# Interface edits in a minibinder against a TerB family protein

The target was a TerB family tellurite resistance protein from Bacteroidota.

Target sequence: MTEEYKVLSQEEYETLKNAISWITILVAGADDNIDPQETEWAEKLANIRAFSLDEELKSYYTDVGVDFQERLHKMIADMPDDKDERAEILTKELSKLNPILAKLETSVGALLYESFTSFAKHVAKASGGFLRFFSISAEEKKVIQLNMIDPIEYHPDV

Starting binder sequence: SVLDEAKEFLEDFFSEGLITKDLKNYIVRKLEALAKEMEESGEELTDIEKNNNYMGVIFDSIEEAQRNQ

A model of the two together, with the target as the first chain:
Amino acid sequence: MTEEYKVLSQEEYETLKNAISWITILVAGADDNIDPQETEWAEKLANIRAFSLDEELKSYYTDVGVDFQERLHKMIADMPDDKDERAEILTKELSKLNPILAKLETSVGALLYESFTSFAKHVAKASGGFLRFFSISAEEKKVIQLNMIDPIEYHPDV
Amino acid sequence: SVLDEAKEFLEDFFSEGLITKDLKNYIVRKLEALAKEMEESGEELTDIEKNNNYMGVIFDSIEEAQRNQ
């Protein structure tokens, strides 16, 4: 964990790490069931990001990768079977990230926000969700936008 | 096409700085070779099955490249 995250309590950083698991469940489970292959690809996506040139992202995704499958499967087991009820819970949980991201320096919060939306898109694309997306409802299309998380922009030249 | 979507997926990784241009170009050639092989086999594959095959090539190639760094 890099210095930039030390403003967070241990519980807040654990909540931040949960984000990747919550996004995985939200996106992969949008059509009712989570395919085991989708959880495998989500882990690979997170591990690829542990090679980021940004030390803050590298550190975060390295920590996420330590127990990714164990954390994810525990969360899935604790979720209701109903996809709409599941989405409501995940929306509530992901919105808890807003006060946590707000404690970080804006440049770090922006990196994480953009990384989360990119991760959601890649989970959807890897599972073929992008193909289903063009033939499926507008609501499923909105899932990868992560609307419950406030956008964070950083423009160092401003 | 499914191949075009897989190439766009791979392009995102390059644009985000997660893979090099050389690795991207290498994987694109592997995807194109796989697309040709699947077409020539005559097997009827769904779009999801094709996507799974392309994602396998992408992830395996990136993991191999990262192990060799």

All structures and binding outcomes reported here were predicted computationally, and none was measured experimentally.

## 1. E16→D/D47→M

Binder E16, in helix 1, formed a salt bridge with target R49 and a hydrogen bond to S118, while binder D47, in helix 3, grazed target L131. Predicted affinity was essentially unchanged, and the starting design remained the incumbent. D16 kept the S118 bond and exchanged R49 for target K121 and H122, while M47 lay against target F133. Two packing contacts disappeared elsewhere, so gains and losses may have cancelled.

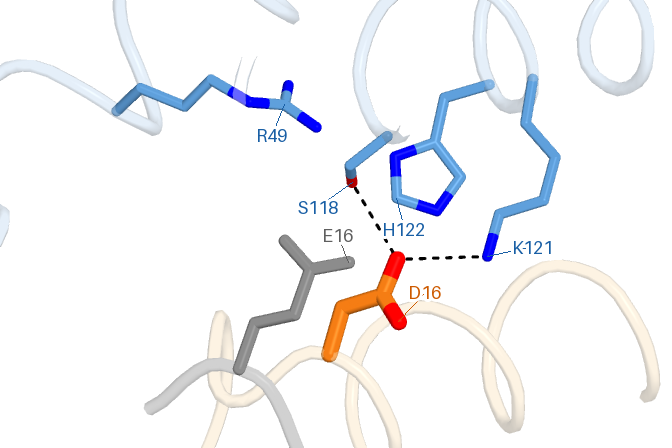
E16→D, with the old side chain in gray, the new one in orange, and target R49, S118, K121 and H122 in blue. Each close-up shows one of several predicted models, with close polar atoms joined by dashes; the text follows the consensus of the predictions, so the two can differ.

## 2. I48→V/E63→P/Q66→M

In binder helix 3, I48 brushed target R132, E63 paired with target K44, and Q66 rested on target F51. The edits were predicted to weaken binding. The binder shifted, with V48 only skimming target L131 and M66 staying on F51. P63 lost the salt bridge, and proline may also have strained the helix.

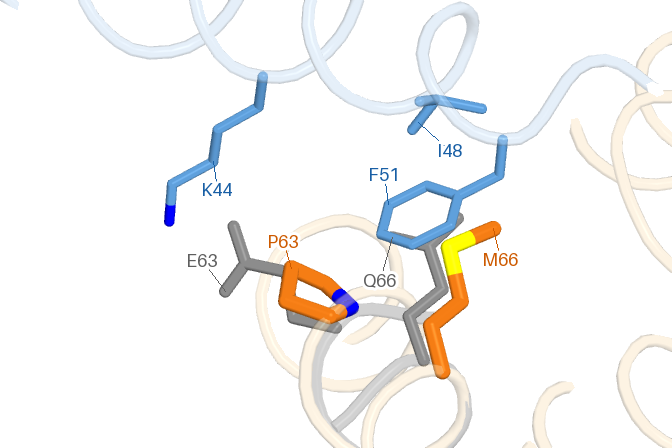
Q66→M and E63→P beside target K44, I48 and F51.

## 3. F59→Q/E63→K/Q66→I

Binder F59, in helix 3, sat among target W41, K44, L45 and I48, while E63 and Q66 met target K44 and F51, respectively. Predicted affinity was much lower. In a shifted pose, Q59 retained only W41 and K63 had no stable partner, although I66 reached target I48 and F51. A polar amide probably suited this hydrophobic patch poorly, and K63 may have been repelled by K44.

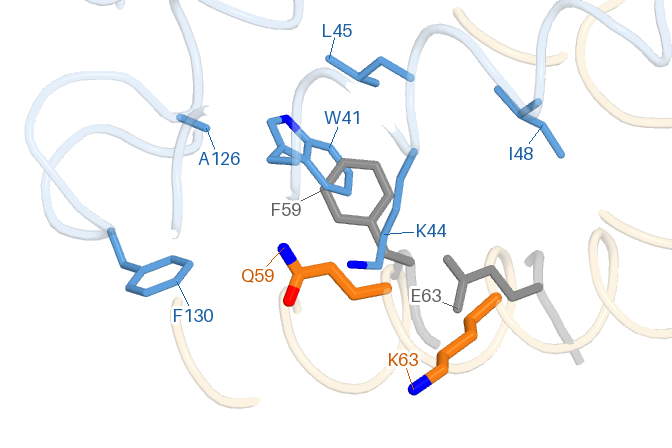
F59→Q and E63→K with target W41, K44, L45 and I48.

## 4. E5→W/F59→W

Binder E5, in helix 1, touched target F130, and F59 occupied the patch around target W41. The predicted effect was neutral. W59 kept the same partners, suggesting room for a larger ring, while W5 engaged target K125, F134 and S135. The binder moved, however, and its D12 lost target K121 and H122, possibly offsetting the additions.

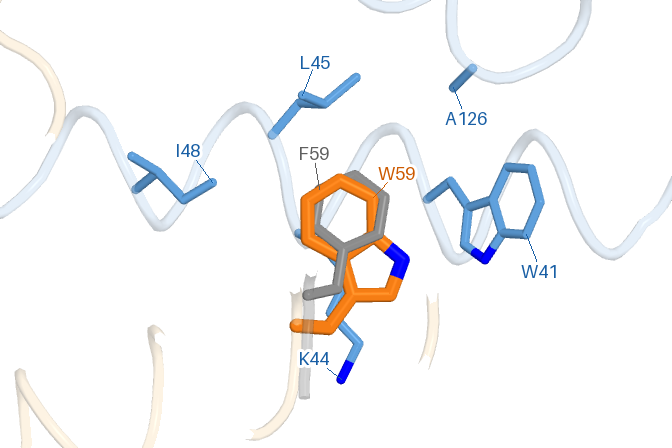
F59→W among target W41, K44, L45, I48 and A126.

## 5. N52→L/E63→Y

In helix 3, binder N52 leaned on target W41, and E63 formed the salt bridge to target K44. This candidate roughly matched the incumbent in predicted affinity. The pose changed, leaving L52 in marginal contact with W41 and Y63 against target I48 and F51. The salt bridge thus appeared dispensable here, perhaps because aromatic packing compensated.

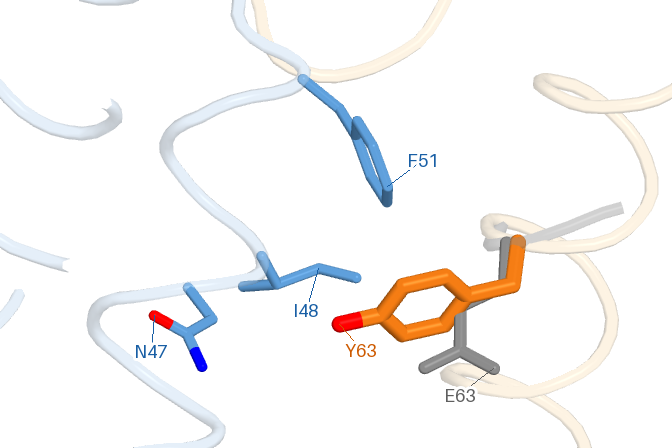
E63→Y near target N47, I48 and F51, with the old binder superimposed on the new pose.

## 6. F13→L/I48→L

Binder F13, in helix 1, contacted target L45, I48 and H122, whereas the binder's own I48 scarcely reached target R132. The pair was predicted to strengthen binding, and this candidate became the incumbent. L13 kept only H122, and L48 grazed target S127. Binder E16 switched its salt bridge from target R49 to K121. The smaller leucine may have fitted more comfortably, but the contacts did not clearly explain the gain, and neither edit was tested alone.

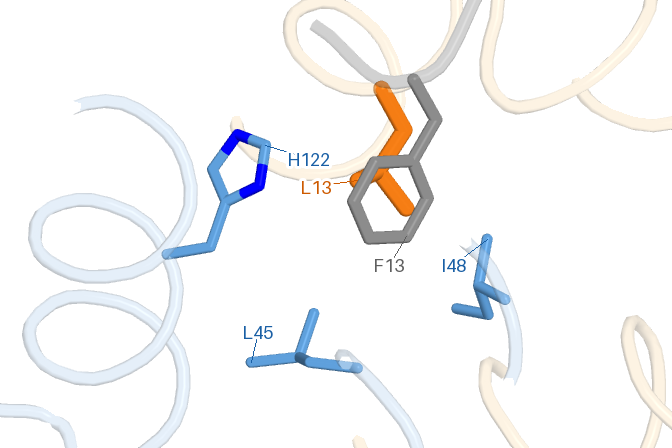
F13→L with target L45, I48 and H122.

## 7. E5→M/E16→D/Q66→G

In the new incumbent, E5 touched target F134, E16 engaged target S118, K121 and H122, and Q66 met target F51. These edits were predicted to destabilize the complex. M5 lay on target F130 and D16 kept its polar partners, but G66 nearly lost F51, and binder N51 lost its hydrogen bond to target A126. Since E16→D had been tolerated earlier, glycine was a plausible cause, offering little packing and weak helix support.

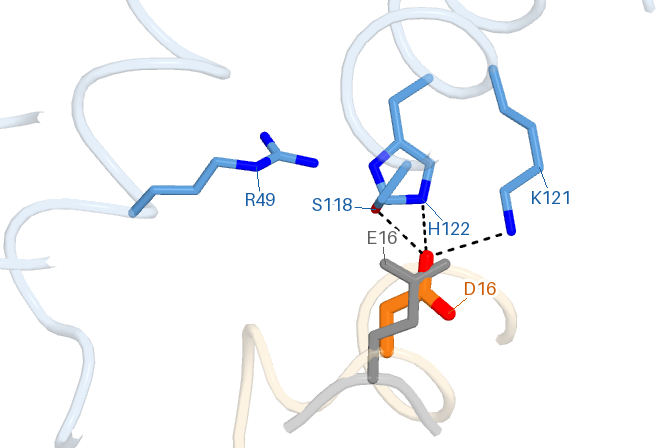
E16→D beside target R49, S118, K121 and H122.

## 8. L18→K/F59→M/E63→N

Binder L18, in the loop after helix 1, lay against target I48 and R49. F59 filled the patch around target W41, and E63 paired with target K44. The predicted effect was strongly negative. K18 kept its neighbors but brought positive charge close to R49, M59 lost target I48, and N63 made no lasting contact. Repulsion probably compounded the thinner packing, even though binder D60 took over the bridge to K44.

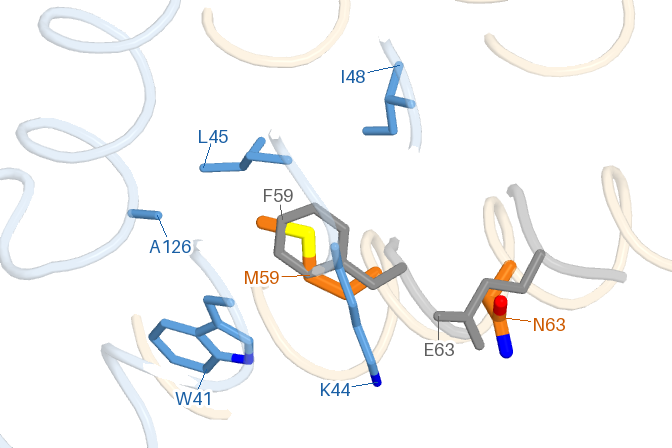
F59→M and E63→N with target W41, K44, L45 and I48.

## 9. E16→Q/L18→Q/F59→Y

Binder E16 bonded with target S118, K121 and H122, L18 covered target I48 and R49, and F59 sat in the target's W41 patch. Predicted affinity was far lower. No reliable pose emerged, so new contacts could not be assigned. Removing a charge while making two hydrophobic positions more polar may have undermined several anchors at once.

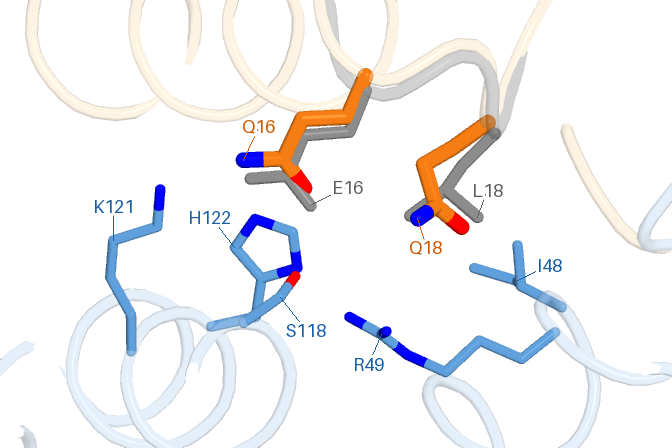
E16→Q and L18→Q, overlaid on the incumbent's pose, near target I48, R49, S118, K121 and H122.

## 10. E16→L/N51→T

Binder E16 held its polar contacts with target S118, K121 and H122, and N51, in helix 3, hydrogen-bonded to the backbone of target A126. The changes were predicted to weaken binding. L16 made only packing contacts, with target E114 and S118, and T51 had no persistent partner. Leucine could not replace the carboxylate's bonds, and threonine was probably too short to reach the backbone.

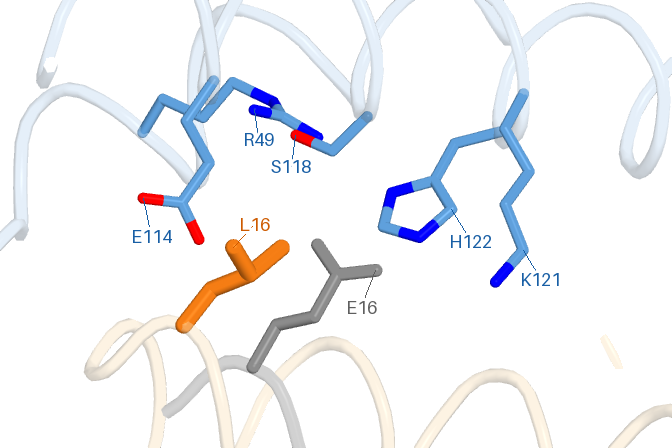
E16→L with target R49, E114, S118, K121 and H122.

## 11. F9→S/F59→W

Binder F9, in helix 1, nestled against target H122, K125 and A126, while F59 contacted target W41, K44, L45 and I48. Together the edits were predicted to destabilize the complex severely. S9 only brushed H122 and K125, whereas W59 preserved its partners. Because W59 had been tolerated in candidate 4, loss of the F9 ring was the likelier cause.

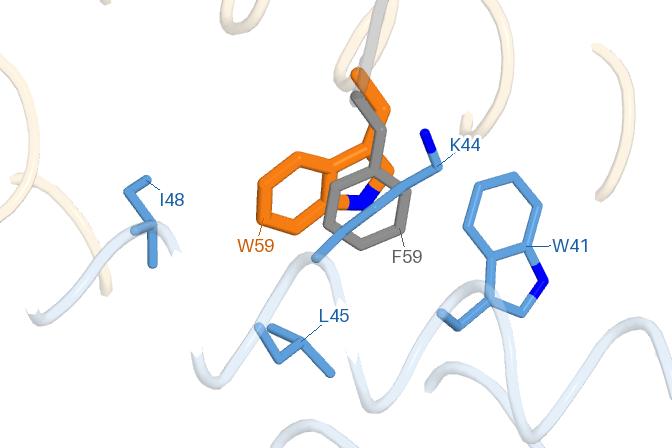
F59→W against target W41, K44, L45 and I48.

## 12. D12→Q/L13→Y/E63→F

Binder D12 and E63 formed salt bridges with target K125 and K44, respectively, and L13 touched target H122. A large negative effect was predicted. The binder could not be placed with confidence, leaving the explanation uncertain. Both acidic partners for these lysines were gone, and tyrosine may have crowded position 13.

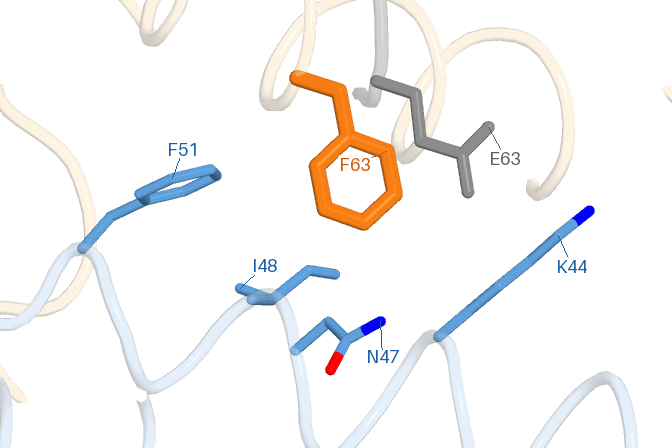
E63→F near target K44, N47, I48 and F51.

## 13. F59→M/Q66→T

Binder F59 spanned target W41, K44, L45 and I48, and Q66 rested on target F51. No appreciable change in binding was predicted. M59 lost I48, but T66 touched both I48 and F51, and binder D60 gained a bridge to K44. A flexible hydrophobic residue apparently sufficed at position 59 here, which pointed toward L18→K or E63→N as contributors in candidate 8.

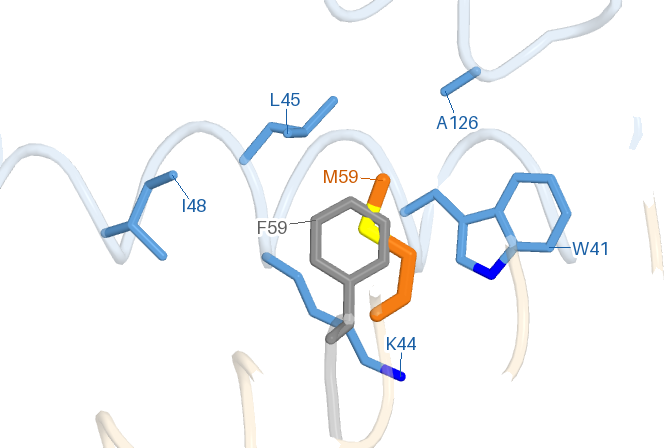
F59→M among target W41, K44, L45, I48 and A126.

## 14. F9→Y/M55→R

Binder F9 contacted target H122, K125 and A126, and M55, in helix 3, lay against target W41 and A126. The edits were predicted to weaken binding greatly. Y9 lost A126, while R55 hydrogen-bonded to that residue's backbone but lost W41. Binder N51 also gave up its bond to A126. Burying a hydroxyl and a charge may have cost more than the new bond returned.

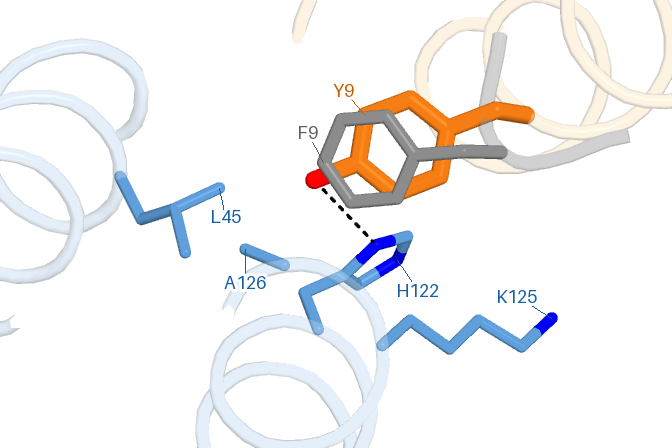
F9→Y with target L45, H122, K125 and A126.

## 15. E5→D/E16→G/F59→V

Binder E5 touched target F134, E16 engaged target S118, K121 and H122, and F59 filled the target's W41 patch. Predicted affinity was sharply lower. D5 merely skimmed target K125, G16 had no stable contact, and V59 reached only target W41 and K44. Shortening all three side chains probably left both helices poorly anchored.

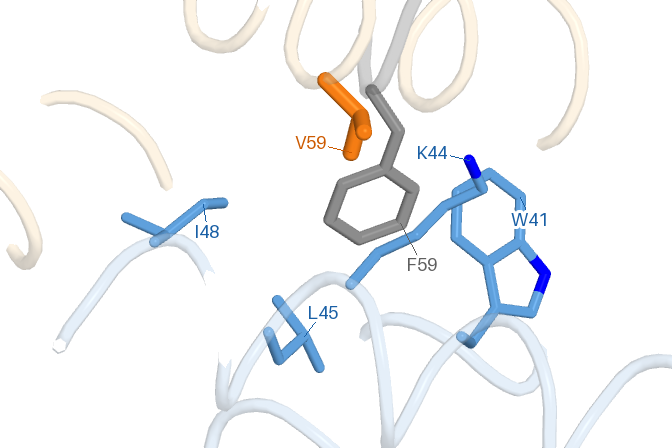
F59→V beside target W41, K44, L45 and I48.

## 16. N25→D/N51→H/Q66→M

Binder N25, in helix 2, had no consistent target contact, N51 bonded to the backbone of target A126, and Q66 touched target F51. The combination was predicted to stabilize the complex and became the incumbent. H51 hydrogen-bonded to the backbone of target K125, A126 and G128 and packed against A126, G128 and L131. M66 spread across target N47, I48 and F51, while D25 still had no partner. The imidazole's mix of polar and flat surfaces probably suited this stretch of backbone, although the three edits were not separated.

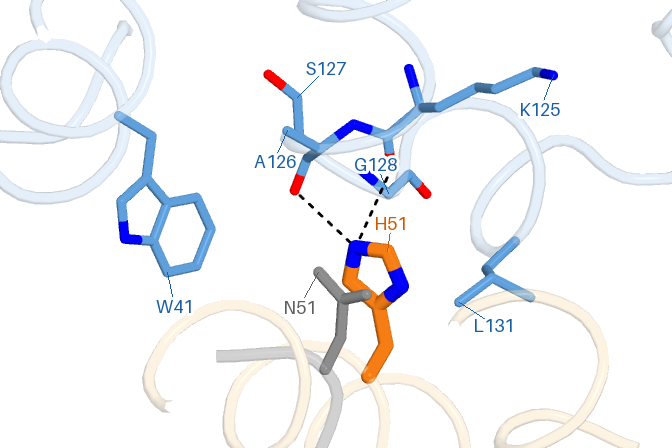
N51→H with target K125, A126, S127, G128 and L131.

## 17. H51→N/E63→D

Binder H51 engaged target K125, A126, G128 and L131, and E63 both packed and paired with target K44. Relative to the new incumbent, the predicted effect was negative. N51 retained only the A126 hydrogen bond, and binder L48 lost target R132, whereas D63 preserved both interactions with K44. This supported a contribution from histidine, though a cost from the shorter acid could not be excluded.

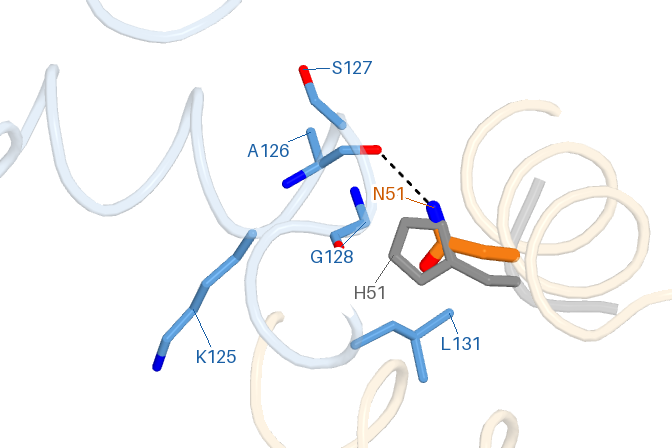
H51→N beside target K125, A126, S127, G128 and L131.

## 18. L13→F/A35→G

Binder L13 touched target H122, and A35, in helix 2, had no regular target partner. Predicted affinity was lower than the incumbent's. F13 regained target L45 and I48, and G35 remained out of contact, but binder H51 lost target L131 and L48 lost target R132. The larger ring may have disturbed the fit, or glycine may have loosened helix 2.

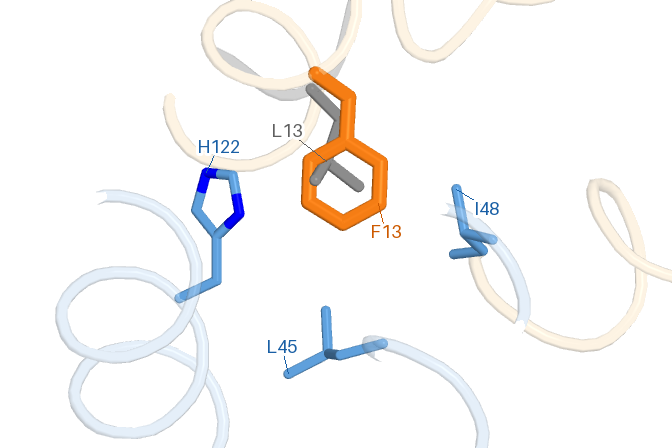
L13→F with target L45, I48 and H122.

## Final design and target preferences

Candidate 16 was the best design overall, carrying F13→L/N25→D/I48→L/N51→H/Q66→M. Its predicted affinity was much higher than the starting design's, and its interface was modelled with confidence.

Final binder sequence: SVLDEAKEFLEDLFSEGLITKDLKDYIVRKLEALAKEMEESGEELTDLEKHNNYMGVIFDSIEEAMRNQ

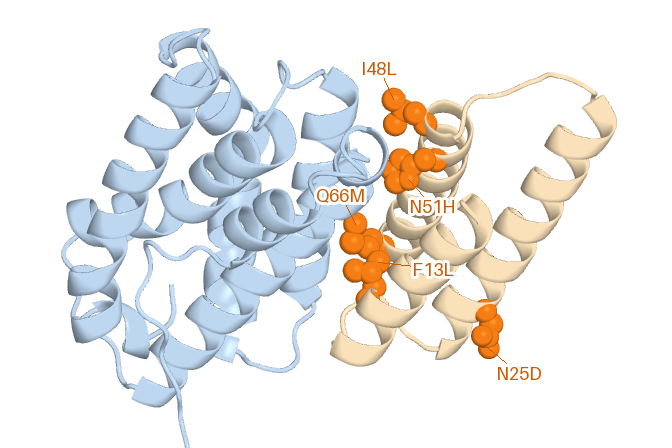
The final complex, with the target in pale blue, the binder in pale orange and side chains differing from the start as orange spheres.

The predictions favored a hydrophobic center, with binder F9 against target H122, K125 and A126, and binder M55 and F59 around target W41. Position 59 accepted tryptophan or methionine in some combinations. Binder L13 and L18 flanked this center, histidine at 51 engaged the target backbone from K125 to G128, and methionine at 66 covered target N47, I48 and F51. Acids at binder positions 12, 16 and 63 complemented target K125, K121 and K44, although tyrosine at 63 was tolerated once.

The predictions disfavored combinations that placed small or more polar residues at binder positions 9 or 59, put positive charge at 18, 55 or 63, removed the acid at 16, or introduced glycine or proline into helices. Additional contacts did not by themselves ensure higher predicted affinity. Because every candidate combined edits, these preferences for individual positions remained inferences.